# Side-chain replacements in a helical minibinder against CheW

A leucine projects from a short helix of the chemotaxis protein CheW (Terrabacteria group), beside a nonpolar strand surface bordered by charged residues. A 63-residue minibinder was varied against this site. All structures and effects were computed rather than measured, with each outcome resting on a model's assessment of the predicted interface.

Target sequence: MQIQDGKHLTFCLGKEDYGIPILQVREIIGMMDITHVPKTPSYIKGVINLRGKIIPIMDLRLKFNMNPAEYTERTCIIVVEVNVNQIKKPMGLVVDMVSEVVNIDKDEIEEALDYGAKVEGDFLTGLGKVKDKVVMLLEIEKIFDNNDFSIVFEEAKV

Starting binder: NRRERRQEMYRAIIEILKPIIRFLQYLIKNGGLDDDIKEKIEEIIDKLQDMLADTKFRLYRTQ

The predicted pose of the binder on its target:
Amino acid sequence: MQIQDGKHLTFCLGKEDYGIPILQVREIIGMMDITHVPKTPSYIKGVINLRGKIIPIMDLRLKFNMNPAEYTERTCIIVVEVNVNQIKKPMGLVVDMVSEVVNIDKDEIEEALDYGAKVEGDFLTGLGKVKDKVVMLLEIEKIFDNNDFSIVFEEAKV
Amino acid sequence: NRRERRQEMYRAIIEILKPIIRFLQYLIKNGGLDDDIKEKIEEIIDKLQDMLADTKFRLYRTQ
Repeated sequence: MQIQDGKHLTFCLGKEDYGIPILQVREIIGMMDITHVPKTPSYIKGVINLRGKIIPIMDLRLKFNMNPAEYTERTCIIVVEVNVNQIKKPMGLVVDMVSEVVNIDKDEIEEALDYGAKVEGDFLTGLGKVKDKVVMLLEIEKIFDNNDFSIVFEEAKV
Repeated sequence: NRRERRQEMYRAIIEILKPIIRFLQYLIKNGGLDDDIKEKIEEIIDKLQDMLADTKFRLYRTQ
């Protein structure tokens, strides 16, 4: 069922604003040392140990084929819950900065009704019109391929 | 230390609020409730989501 309306955490990649439902966000943390995992796609930066739990880290700029940027003091990791085959798995998303939590009503959402969903990597569920800005609403589960989790966890068992 | 205890408190609040919100959302969709009860539950959900968001940002700021 569509759960696009409601509270969203917004964040930036470059000059663009993105949003994900607040309930999918486990935690927001500052950058920490990322342990590289060999033989992973470039957008998989590695893993972190967060209070004893190994969490894979994805760089969203690289996943979205954007120009890479150097990390700053505003760079952070959004830890999200991803539903994979009825199992919730944590994933860390590196973003340029987090912005705020906004409420987005259904009448403020334009659905992504074009058939760009047939293009690999299509990860938007819609566009939120909030104040004077457009927020790209992300479908987190579409951002991750099942292979991304399998590769990272199998290699991290070193 | 005091900072670590505060962080643990915020994490505990988050872990408590999430299942409550999800359960209330489930009741709205599947509970067969009267409209006036649904409206009251929706108000509760909205307030809990605000609290959840505020707690997540407080946790981030303590890091």

In the starting model, binder helix 1 lay against that leucine, target L23, and reached target E27, R51 and E81. Helix 2 ran from target K7 across I22, V101 and I28. Every replacement below refers to the binder, and each mutant was built on, and compared with, the running best.

## Helix 1 and the charged rim

The mutant K18Q/K29L/L59F had lower predicted affinity. Binder K18 had formed a salt bridge with target E81, L59 had rested against target E27, and K29 had no persistent partner. The mutant could not be placed reliably, so the cause remained unclear.

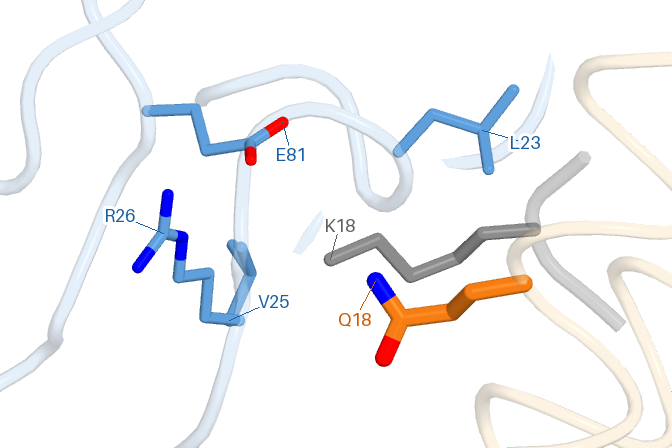
K18Q near target L23, V25, R26 and E81, with the old side chain gray, the new one orange and target residues blue. Only one of the repeated predictions is pictured each time, with dashes for its possible hydrogen bonds; only those that persist from model to model count as bonds in the text.

Computed binding went down with K29R/D46H/D50H, and the pose became uncertain. Both aspartates had paired with target K7. Mostly neutral histidines would not be expected to preserve those salt bridges.

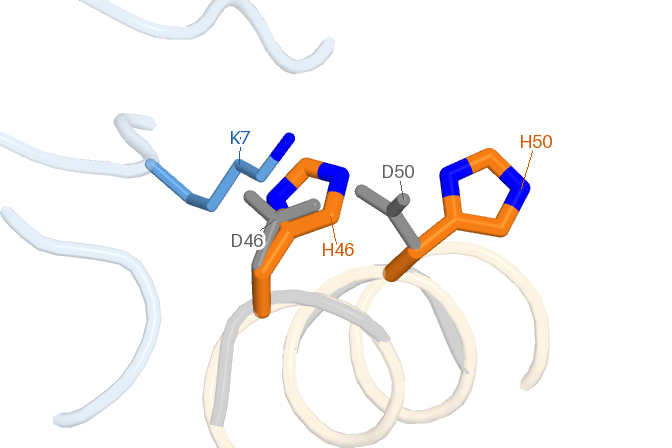
D46H and D50H beside target K7, with the mutant overlaid on the earlier pose.

R11E/L52M/Q63L underperformed in silico and gave no dependable pose. Binder R11 had bridged to target E27 while lying against R51, L52 had grazed target L23, and Q63 had touched target I29. A glutamate facing E27 may have been repelled, although its effect was not isolated.

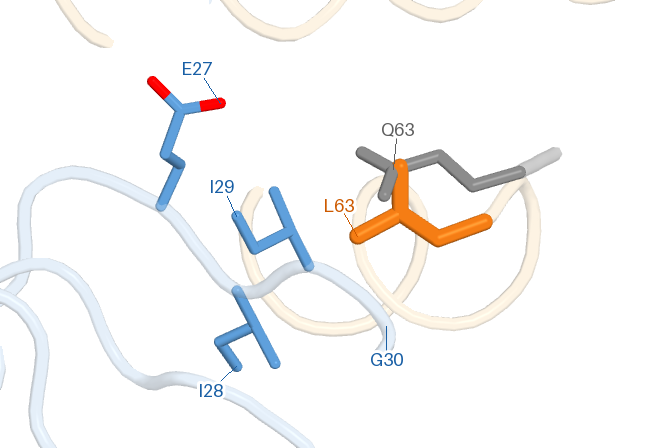
Q63L near target E27, I28, I29 and G30.

With K18T/Q25I/I28V, the modelled interaction became much stronger. Binder T18 gave up the salt bridge to target E81 and only brushed L23. Binder position 25 also skimmed L23, before and after, while position 28 stayed clear of the target. Less polar surroundings may suit that leucine, but the contacts did not explain so large a gain. This mutant became the running best.

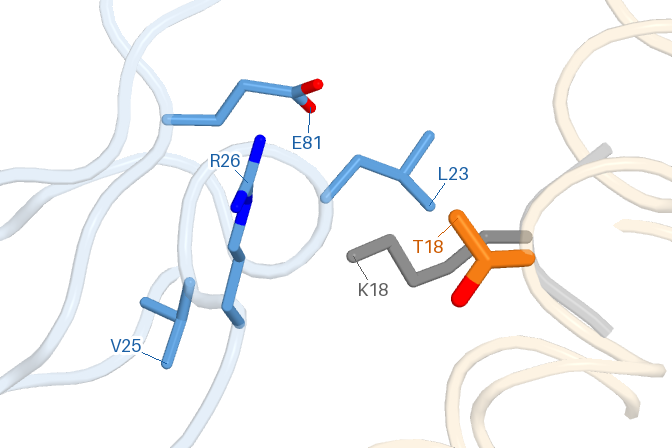
K18T near target L23, V25, R26 and E81.

## The middle of helix 2

Predicted affinity fell sharply for R11Q/A53Q/F57A. Binder F57 had covered target L9, I28, V98, E100 and V101, A53 had sat against target I22 and V101, and R11 against target R51. No reliable pose emerged. Removing the ring and placing a larger polar group beside it plausibly disrupted the nonpolar center.

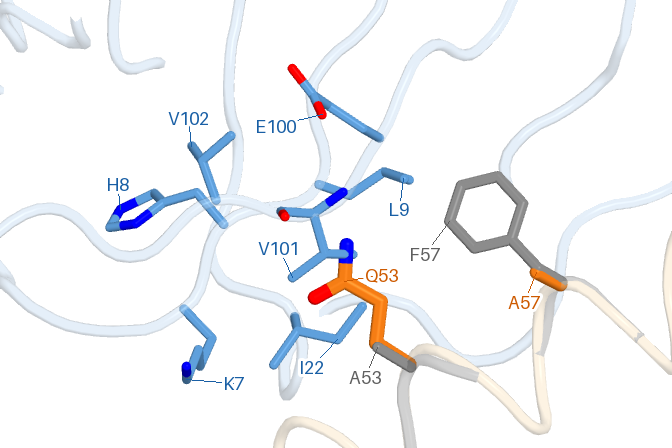
F57A and A53Q near target L9, I22, E100 and V101, with the mutant overlaid on the earlier pose.

I21K/A53I/K56E also underperformed badly in silico, leaving the binder's placement uncertain. Binder I21 had contacted target L23, while K56 had lain against target V25 and hydrogen-bonded to the backbone of I22 and V25. Charge beside the leucine, crowding at position 53 or a carboxylate facing backbone carbonyls could each have contributed.

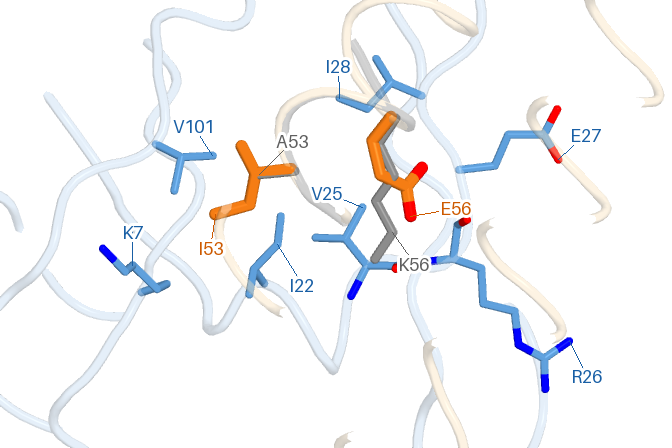
K56E and A53I near target I22, V25, I28 and V101, with the mutant overlaid on the earlier pose.

For K56D/F57Y/Q63W, computed binding dropped steeply and the model settled on no clear arrangement. Aspartate could not donate the lysine's hydrogen bonds, tyrosine brought a hydroxyl to a largely nonpolar patch, and tryptophan added bulk near target I29. Their separate effects were unresolved.

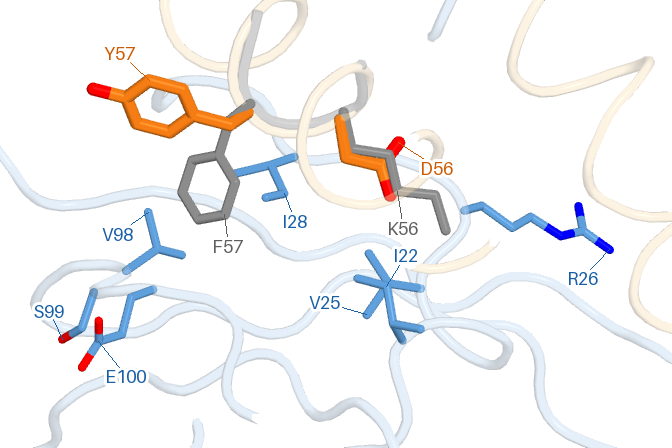
F57Y and K56D near target I22, V25, I28 and V98, with the mutant overlaid on the earlier pose.

## Around target K7 and L23

The modelled interaction weakened with I25L/D46H/Q49K. Binder L25 still grazed target L23, but H46 only skimmed target K7 and N103, where aspartate had made a salt bridge. Binder K49 kept the glutamine's contact with K7 and reached L23. Exchanging negative for positive charge around a target lysine was probably unfavorable.

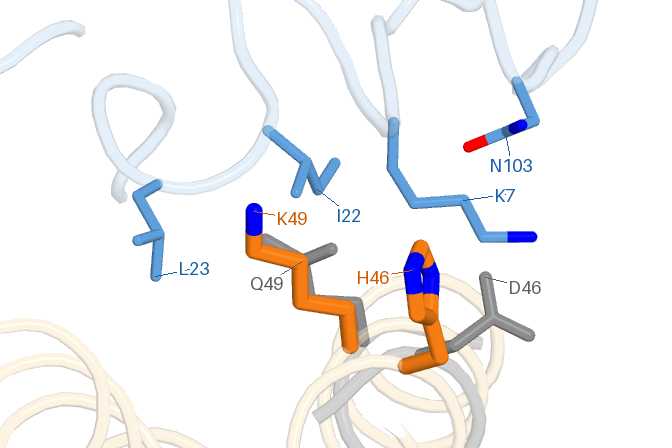
Q49K and D46H near target K7, I22, L23 and N103.

I21V/D50R/K56A gave far lower predicted affinity, without a trustworthy pose. The replacements shortened the side chain against target L23, reversed a charge paired with target K7, and removed most of the side chain against target V25. Any of these might have mattered.

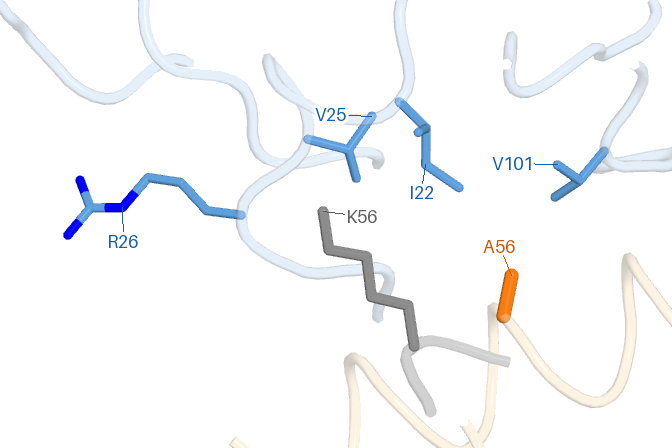
K56A near target I22, V25, R26 and V101.

Q49E alone left computed binding essentially unchanged and was not retained. Glutamate lay against target K7 as glutamine had, without forming a salt bridge.

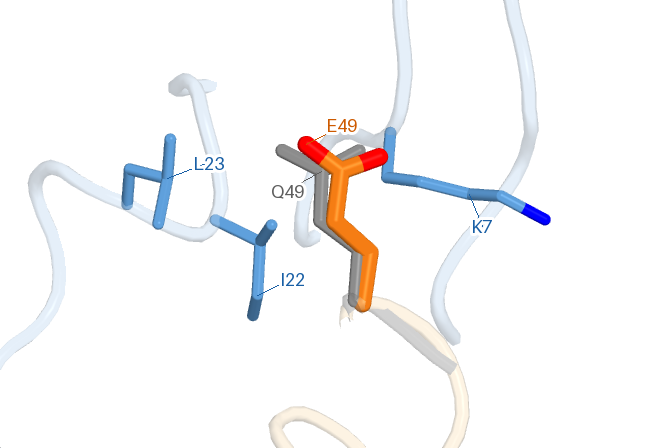
Q49E near target K7, I22 and L23.

## Target R51 and the strand surface

The single replacement R11K made the modelled interaction much weaker. Arginine had rested against target R51 despite their like charges, whereas lysine stayed nearby without that close contact. Binder L59 and Q63 also lost touch with target E27 and I29. Flat guanidinium groups can stack, so lysine may have kept the repulsion while forfeiting the compensation.

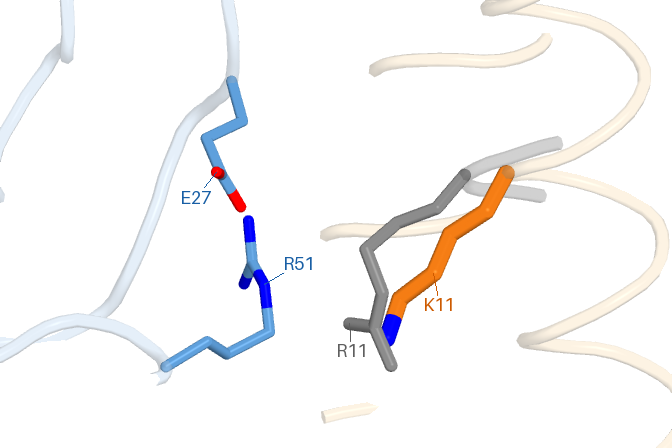
R11K near target E27 and R51.

Predicted affinity was much lower for R22K/D46P/F57Y. Binder K22 kept the salt bridge to target E81 and touched L23, but lost the hydrogen bond to its backbone. Proline, which tends to distort helices, gave up the salt bridge to target K7. Binder Y57 hydrogen-bonded to the backbone of target S99 and retained only L9 among the phenylalanine's partners, suggesting that the hydroxyl drew the ring off its patch.

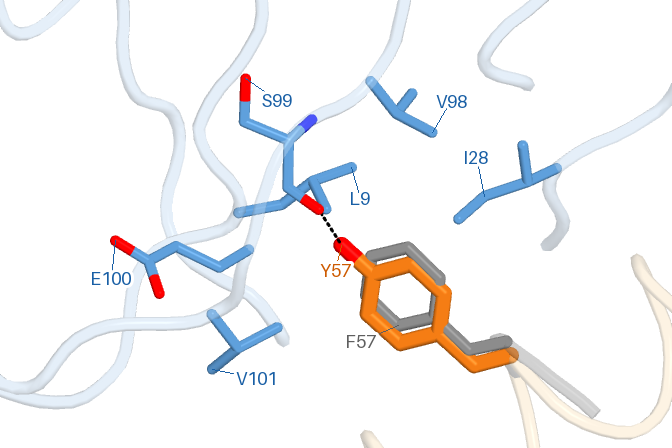
F57Y near target L9, I28, V98, S99, E100 and V101.

K56I outperformed the running best in silico by a wide margin. Isoleucine surrendered the lysine's backbone hydrogen bonds and nestled against target I22, V25 and I28. Binder L52 gained contact with target I22 and L23, although F57 lost target V98 and Y60 lost target C76. This spot apparently suited nonpolar bulk better than a charged donor, consistent with the earlier acidic and alanine mutants. The replacement was carried forward.

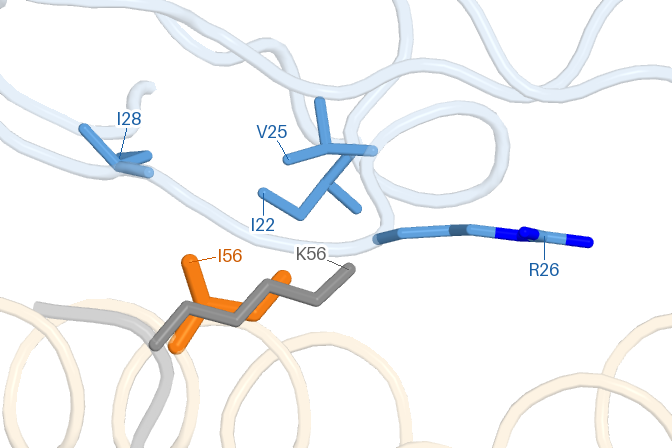
K56I near target I22, V25, R26 and I28.

## The flanks of the interface

Computed binding went down substantially with R22L/D50Y/Q63V. Binder L22 merely brushed target L23 and K88, losing arginine's backbone hydrogen bond and its salt bridge to E81. Binder Y50 touched target K7 without a charge to pair with it, and V63 left target I29. The lost polar anchors were a likely cause.

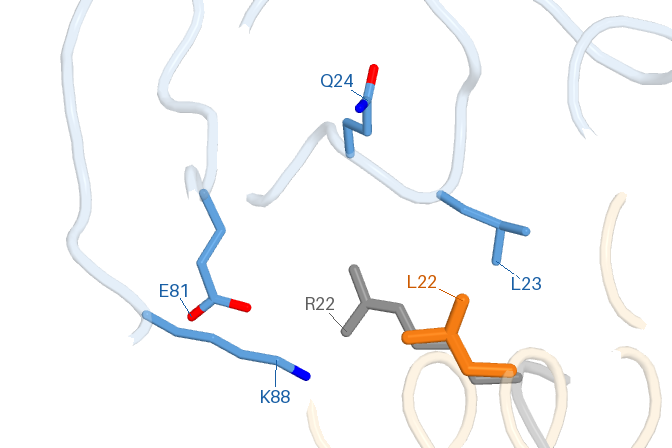
R22L near target L23, Q24, E81 and K88.

Q49W/L52V/Y60F greatly weakened the modelled interaction. Binder W49 kept contact with target K7 and I22, but the shorter V52 no longer reached I22 or L23, and A53 also lost I22. Binder position 60 shifted from target I28 and I29 to C76. Looser packing around I22 may account for the decline.

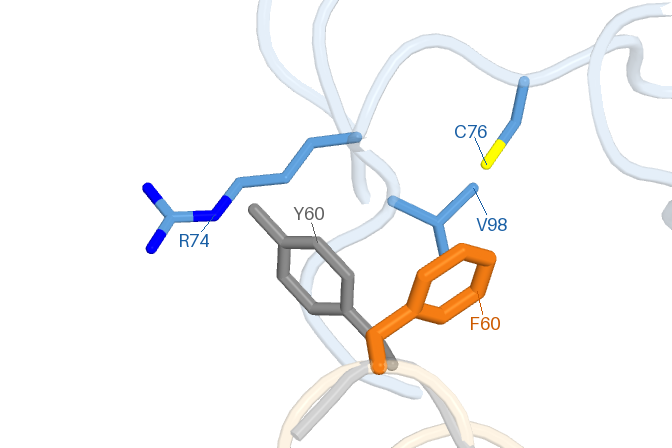
Y60F near target R74, C76 and V98, with the previous binder overlaid on the new pose.

Predicted affinity was higher with Q7A/Q49E/Y60R, and all three replacements were kept. Binder position 7 had no steady partner in either form. Binder E49 added a hydrogen bond to the backbone of target K7, and R60 retained target I28 but not I29. Binder F57 regained target V98 and lost E100, while Q63 left target I29. Q49E had been neutral on an earlier background, so the gain could not be assigned to it alone.

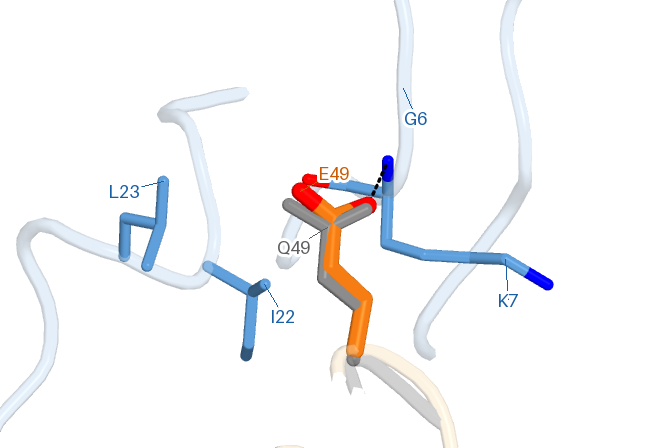
Q49E near target G6, K7, I22 and L23.

## What the target asks of a binder

The best design overall carried Q7A, K18T, Q25I, I28V, Q49E, K56I and Y60R. Its interface was confidently modelled, and its predicted affinity was far higher than at the start.

Final binder: NRRERRAEMYRAIIEILTPIIRFLIYLVKNGGLDDDIKEKIEEIIDKLEDMLADTIFRLRRTQ

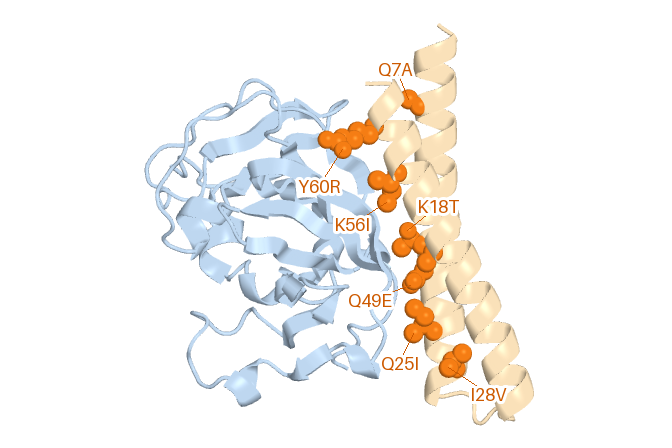
The final complex, with the target pale blue, the binder pale orange and side chains that differ from the start shown as orange spheres.

The predictions favored a nonpolar center, with binder I21 and L52 against target L23, a small A53 against I22 and V101, I56 against I22, V25 and I28, and F57 over L9, I28, V98 and V101. At the rim, they favored binder D46 and D50 paired with target K7, R22 bonded to the L23 backbone, and R11 against R51. Glutamate was accommodated at binder position 49, and the salt bridge from position 18 was dispensable.

Only the preferences for isoleucine over lysine at 56 and arginine over lysine at 11 were isolated by single replacements. The combined mutants argued, less directly, against removing acids or adding positive charge near target K7, enlarging binder A53, shortening L52, replacing R22, making position 56 acidic or very small, and exchanging F57 for alanine or tyrosine.